The target was citrate lyase holo-[acyl-carrier protein] synthase from Negativicutes.

Target sequence: MDTLFSGIEITLQEVLKNKEARAALQRELLAQYKAPIISFTINMPGQVKLSPASRFLHKTGLERLKKSLEAAGLSIHAIQTVENNTGPEAFFSVAAEARLLKKIACQVEDEDEVGRLFDMDVLAMDGVPISRTTLKLPQRKCFICEQVAAVCARSRRHTSAELLAKIKQIIMAVQG

Starting binder: DKEIPIWLLASDNEDNKEAGVYQIVRLFDKASEEEKKLIKRLYKIFKIQKYKKYVKKLKKFFN

The two are predicted to dock like this:
Amino acid sequence: MDTLFSGIEITLQEVLKNKEARAALQRELLAQYKAPIISFTINMPGQVKLSPASRFLHKTGLERLKKSLEAAGLSIHAIQTVENNTGPEAFFSVAAEARLLKKIACQVEDEDEVGRLFDMDVLAMDGVPISRTTLKLPQRKCFICEQVAAVCARSRRHTSAELLAKIKQIIMAVQG
Amino acid sequence: DKEIPIWLLASDNEDNKEAGVYQIVRLFDKASEEEKKLIKRLYKIFKIQKYKKYVKKLKKFFN
């Protein structure tokens, strides 16, 4: 229906293979740069993960994250991007404490409605993601309603069509 | 919705993963054998300690 969301539908088997490959790449980057990683993907509903929408959102988030890290005076060792049908991915190896990186990533995620679609996981040197709860940071809000995102998702209050319609509105507002 | 939301569990999004764990605890007995296999594989990927209030129930599905 909407070319903004057009792409190839993926299977759960493709997702599982991607998660395994991503974990391997993350281990390689941790070993190579000896620094925490920001692992960045887009929270795209449905089975089409690579689309004009997800490419635009990912490009926007890359620019915002890079600028935020630079504004904090942090040195980025490497930025590696991967793009396949499971969606756009990026990995920032950054010379900083993992807790600081998580605070910055959360600020980018919380900046506006576009940021609510970013998934910016921070992996410490042990490869374990740092959670918002561990840092006593606010839980994320649903990008459609006022509820905490996890509570809204577990109720399955919104259909894929409703979620995509809201994502289109968010993209149009930023481009407009 | 009565369908097992395996896609939530497979998500990279932390809130979607938490939602998936919640729904699996409630709906696992209704899953097909193929769905149960996928859930078990995804469970190996999870850091289960993060979801302590579901840990006891989740262990039942994998023993």
């Amino acid at each position: 229906m909407d070319t903004l969301f057009s792409g190839i539908e993926i299977t759960l088997q493709e997702v599982l293979k991607n998660k395994e490959a991503r974990a391997a790449l993350q281990r390689e980057l941790l070993a190579q740069y000896k620094a925490p990683i920001i692992s960045f993907t887009i929270n795209m509903p449905g089975q089409v993960k690579l689309s004009p929408a997800s490419r635009f959102l990912h490009k926007t988030g890359l620019e915002r994250l890079k600028k935020s890290l630079e504004a904090a005076g942090l040195s980025i060792h490497a930025i590696q991007t991967v793009e396949n049908n499971t969606g756009p991915e990026a990995f920032f190896s950054v010379a900083a404490e993992a807790r600081l990186l998580k605070k910055i990533a959360c600020q980018v995620e919380d900046e506006d409605e576009v940021g609510r679609l970013f998934d910016m996981d921070v992996l410490a040197m042990d490869g374990v993601p740092i959670s918002r709860t561990t840092l006593k940071l606010p839980q994320r809000k649903c990008f459609i309603c006022e509820q905490v995102a996890a509570v809204c998702a577990r109720s399955r209050r919104h259909t894929s069509a409703e979620l995509l319609a809201k994502i289109k509105q968010i993209i149009m507002a930023v481009q407009g | 919705d009565k369908e097992i939301p395996i896609w939530l569990l497979a998500s990279d999004n932390e809130d979607n993963k938490e939602a998936g764990v919640y729904q699996i605890v409630r709906l696992f007995d209704k899953a097909s054998e193929e769905e149960k296999k996928l859930i078990k594989r995804l469970y190996k990927i999870f850091k289960i300690q993060k979801y302590k209030k579901y840990v006891k129930k989740l262990k039942k599905f994998f023993n």

All structures here were modelled, and every effect on binding was computed rather than measured.

The first design carried R26E, in the binder's second helix, where the arginine had no consistent contact with the target. It was a far better predicted binder than the start and became the reference. E26 made no lasting contact either, but the binder's Q23 now packed against target R154 and hydrogen-bonded to R156, and binder K50 hydrogen-bonded to the backbone of target D126. Reversing the charge may have eased repulsion from those target arginines.

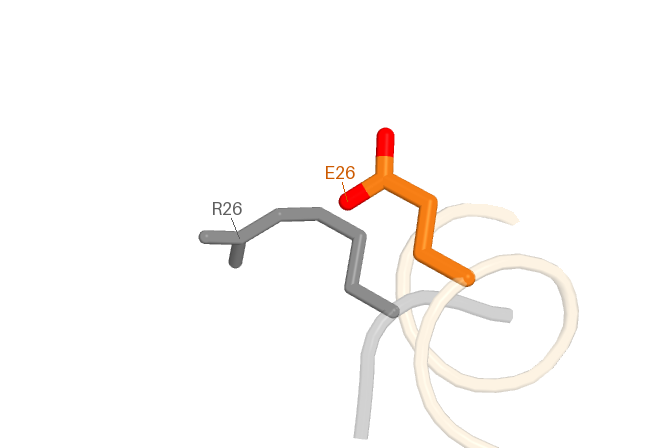
R26E, with no target residue near enough to draw; close-ups show the old side chain in gray, the new in orange and target residues in blue. Dashes in these pictures mark polar contacts in a single prediction; some don't hold up in repeat predictions, and the text doesn't count them.

I48L altered a third-helix isoleucine that only grazed target A23. Predicted binding was far poorer, and the model could not place the binder with confidence. So slight a contact does not explain this, though leucine's different branching might have disturbed the binder's own packing.

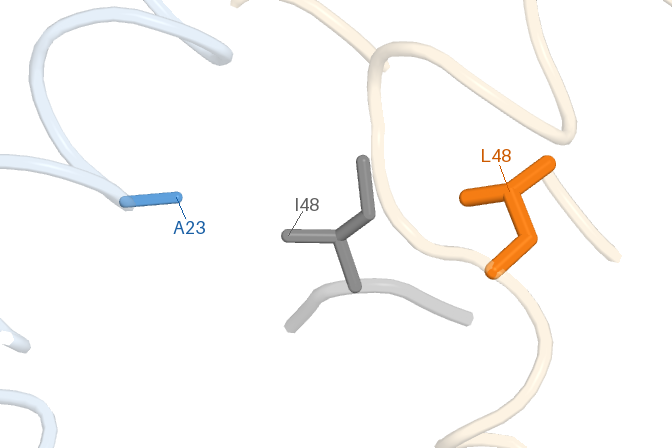
I48L beside target A23, with the variant laid onto the earlier design's pose.

In the fourth helix, K57Q replaced a lysine that had no regular partner on the target. The design was about as good a predicted binder as the reference, which was retained. Glutamine also stayed out of the interface, so this charge probably mattered little.

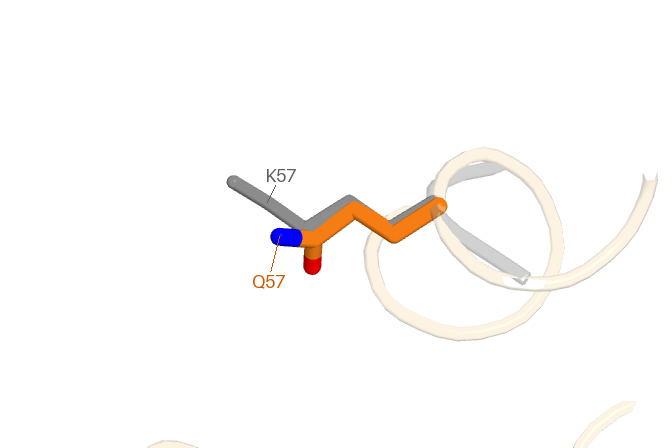
K57Q, with no target residue close enough to show.

Y51R changed a loop tyrosine that rested against target P129. This gave a better predicted binder, and the reference now held R26E and Y51R. The arginine kept the proline contact and added a salt bridge to target D121. Its long chain likely supplied the packing while its charged tip reached a partner that tyrosine had left unused.

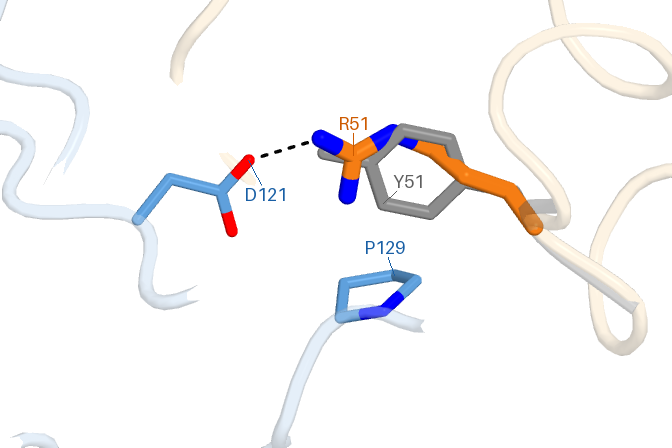
Y51R with target D121 and P129.

At the end of the first helix, A10E replaced an alanine whose backbone hydrogen-bonded to target K19. The result was a far poorer predicted binder. Glutamate kept that bond, packed against target I10, V15 and K49, and formed a salt bridge with K49. Elsewhere, however, binder E3 lost its backbone bond to target R156 and binder E18 left target A150. Accommodating the larger side chain may have shifted the whole binder.

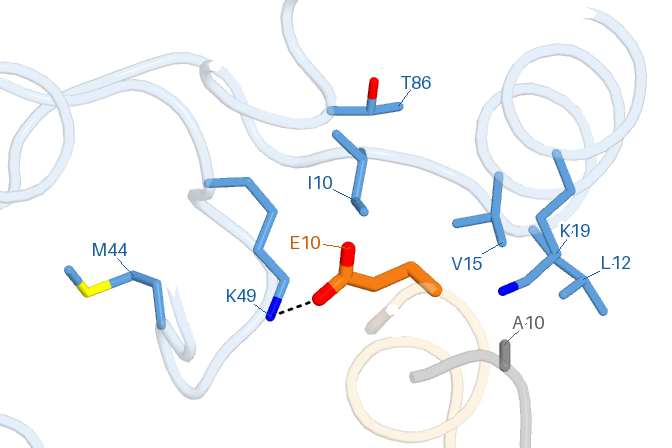
A10E among target residues including I10, V15, K19 and K49.

N13D lay in the loop between the first two helices, where the asparagine packed against target N43 and D119 and hydrogen-bonded to D119. This design was a poorer predicted binder. Aspartate gained a hydrogen bond to target N43 and a salt bridge to R140, but bonded to D119 through backbone instead. Binder D12 also lost its packing on target T41, and binder N16 its bond to N43. A negative charge beside the acidic D119 plausibly cost more than the new pairings returned.

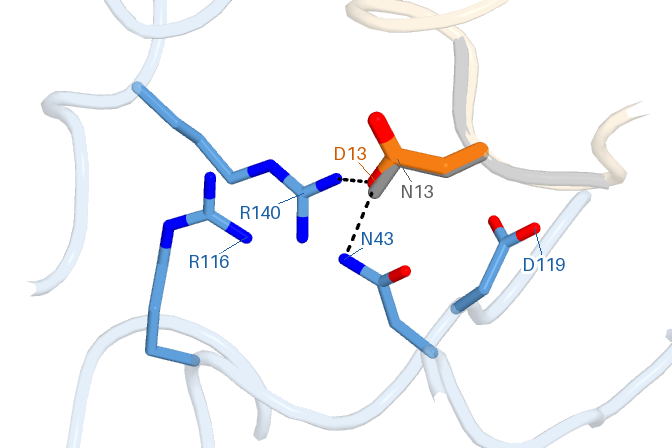
N13D with target N43, R116, D119 and R140.

A19E substituted a second-helix alanine that nestled against target A153 and R154. Predicted binding fell sharply. Glutamate kept both contacts and formed a salt bridge with R154, yet binder Q23 lost its bond to the R154 backbone, and the binder's E3 and E18 lost their holds on target R156 and A150. This close-fitting spot probably suited a small nonpolar side chain.

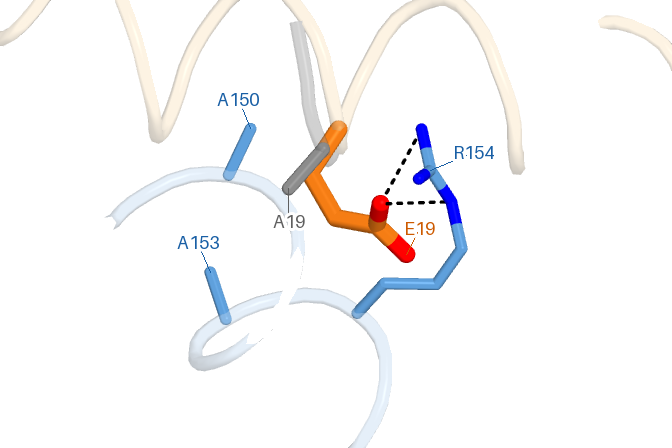
A19E with target A150, A153 and R154.

N13R returned to the loop asparagine that touched target N43 and D119. It made a much poorer predicted binder. Arginine packed against N43 but formed no salt bridge with D119, and the bond from binder N16 to N43 disappeared. With both charges faring badly here, the site seemed to prefer a compact, neutral residue.

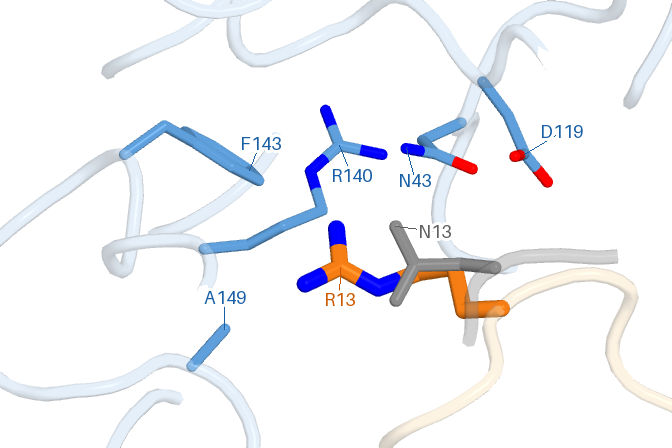
N13R among target residues including N43, D119 and R140.

Near the binder's N-terminus, E3R replaced a glutamate whose backbone hydrogen-bonded to target R156. Predicted binding was essentially unchanged, and the reference stood. The bond survived, as a backbone interaction can when the side chain changes. Binder D1 also formed a salt bridge with R156, perhaps offsetting the added positive charge.

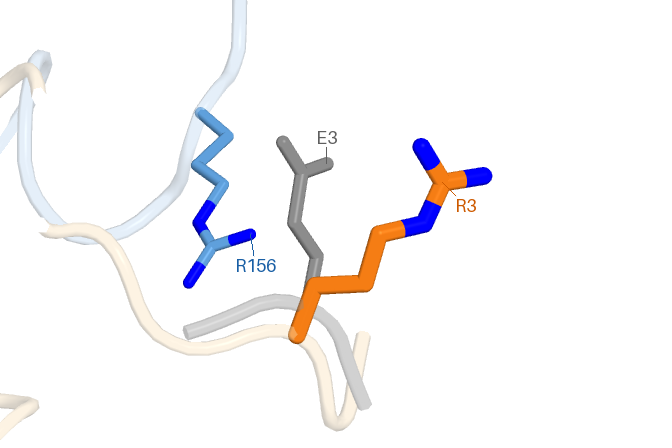
E3R with target R156.

A19S added a hydroxyl to the alanine lying against target A153 and R154. The design was a far poorer predicted binder, and serine kept no stable contact with the target. Small size was apparently not enough: like glutamate, serine brought polarity to a spot that seemed to favor a plain methyl group.

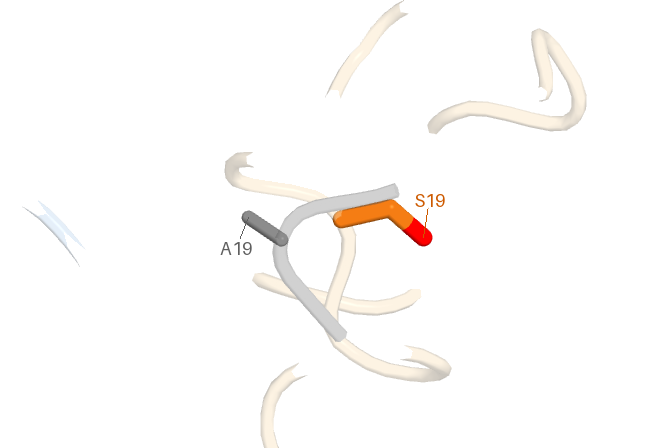
A19S, with the old binder laid onto the new pose and no target residue near enough to draw.

I45A shortened a third-helix isoleucine that packed against target L16, K19 and E20. A poorer predicted binder resulted. Alanine merely brushed K19, and binder R41 lost its salt bridge to target E20. The isoleucine's bulk had likely covered the leucine and the nonpolar stems of the charged residues beside it.

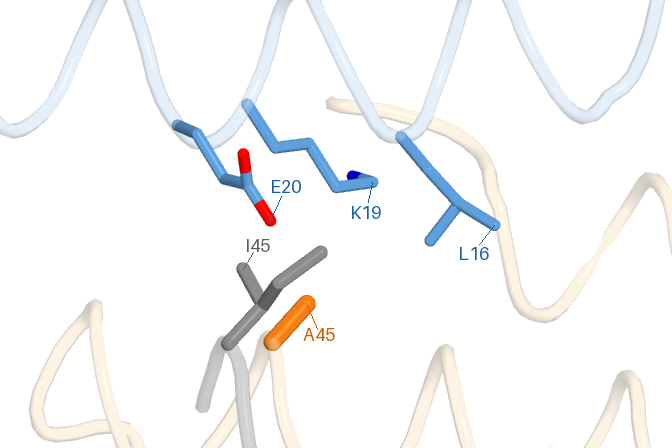
I45A with target L16, K19 and E20.

Early in the second helix, D15Y replaced an aspartate that sat against target A149 and A150. This was a much poorer predicted binder. Tyrosine kept those contacts, packed against target R140 and hydrogen-bonded to its backbone, while binder E18 came away from A150. The ring may have been too bulky, or the negative charge may have been useful near R140.

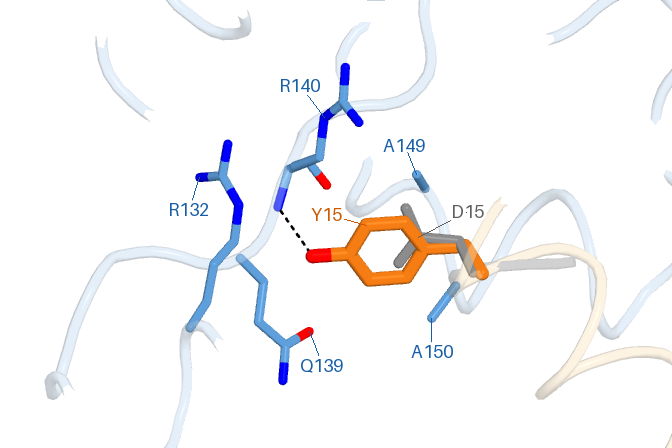
D15Y among target residues including R140, A149 and A150.

The next design combined N13L, D15S and Y22H. The asparagine had touched target N43 and D119, the aspartate A149 and A150, and the second-helix tyrosine R154. Together they gave a far poorer predicted binder. Binder L13 only skimmed target K19 and D119, S15 lay against target N43 instead of the alanines, and H22 stayed on target R154. The loop region appeared to have been displaced, but no single substitution could be blamed.

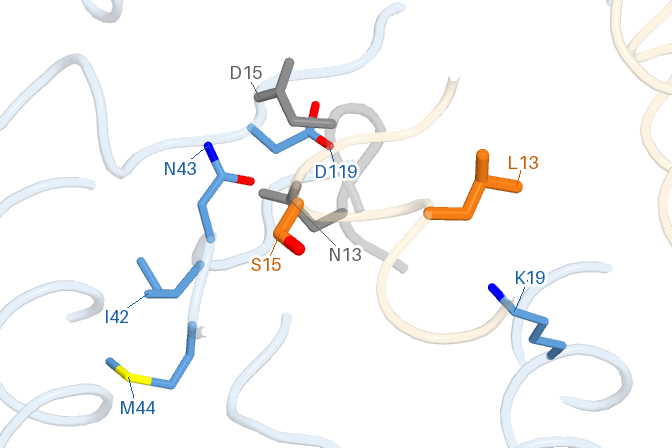
D15S and N13L among target residues including K19, N43 and D119, with the old binder laid onto the new pose.

D12I changed a loop aspartate that formed salt bridges with target K19 and R22 and packed against T41. Predicted binding became far poorer. Isoleucine touched target K49 instead, and the hydrogen bonds from binder A10 to target K19 and from binder N13 to target D119 were lost. The carboxylate had probably anchored the loop in this basic patch, which a hydrocarbon side chain could not do.

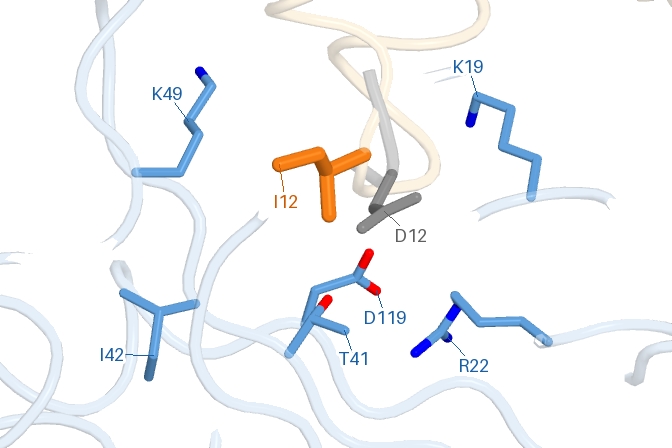
D12I among target residues including K19, R22, T41 and K49.

N13S, Q23L and R41W were made together. The asparagine had contacted target N43 and D119, and the glutamine had hydrogen-bonded to target R156 and the R154 backbone. The third-helix arginine had a hydrogen bond to target Q13, packing on L16 and a salt bridge to E20. The combination was a better predicted binder and became the reference. Binder W41 spread across target Q13, L16, K17 and E20, hydrogen-bonding to E20, while binder L23 packed against target R154 and R156. Binder S13 only lightly touched target N43 and D119, suggesting that asparagine's hydrogen bond was dispensable in this setting. Broader nonpolar packing may have outweighed the lost polar bonds, though no substitution was tested alone.

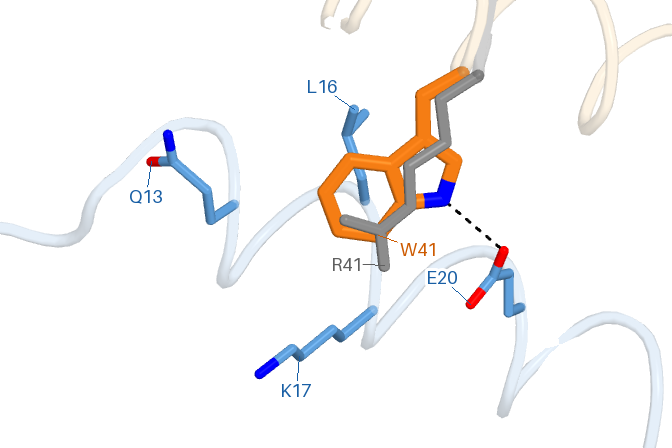
R41W with target Q13, L16, K17 and E20.

Q49E altered a third-helix glutamine in glancing contact with target K19, G127 and P129. It was neither a clearly better nor a clearly poorer predicted binder, and was not carried forward. Glutamate made the same faint contacts and was probably too peripheral to pair with K19.

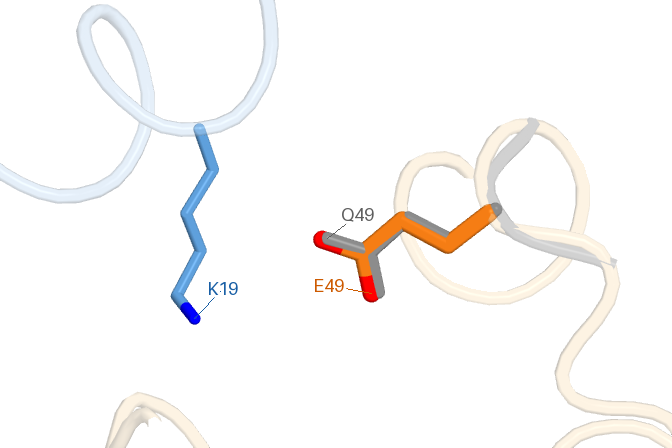
Q49E with target K19.

The best design therefore carried N13S, Q23L, R26E, R41W and Y51R. It was a far better predicted binder than the start, with a confidently modelled interface.

Final binder: DKEIPIWLLASDSEDNKEAGVYLIVELFDKASEEEKKLIKWLYKIFKIQKRKKYVKKLKKFFN

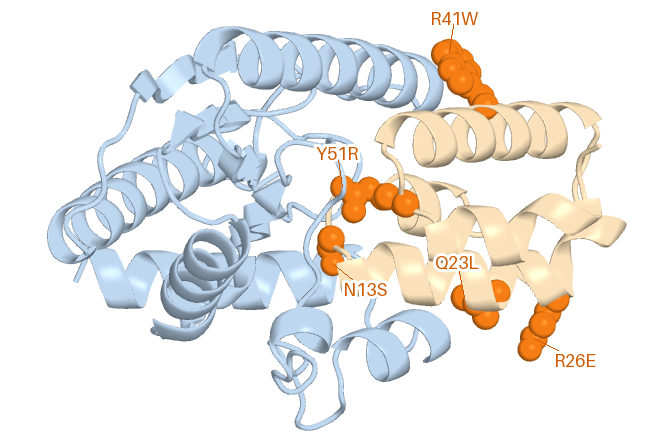
The final complex, with the target in pale blue, the binder in pale orange and side chains that differ from the start as orange spheres.

Overall, the predictions favored nonpolar cover for the target helix running from L12 to E20. Binder I45 supplied part of it, alongside W41, which arrived in a combined design, and I6, W7, L38 and L42, which were never varied. They favored an acidic residue at binder position 12 for target K19 and R22, and arginine at 51 for target D121 and P129. Against the target surface from A149 to R156, they favored the binder's aspartate at 15 and alanine at 19, and accommodated leucine at 23. Glutamate was preferred to arginine at 26, despite making no direct contact.

The predictions argued against glutamate at binder position 10, charge at 13, tyrosine at 15, polarity at 19, trimming I45 and exchanging I48 for leucine. Positions 3, 49 and 57 tolerated the charge changes tried. A new salt bridge was favored where the existing packing survived, as at position 51, but not where it came at the expense of contacts elsewhere.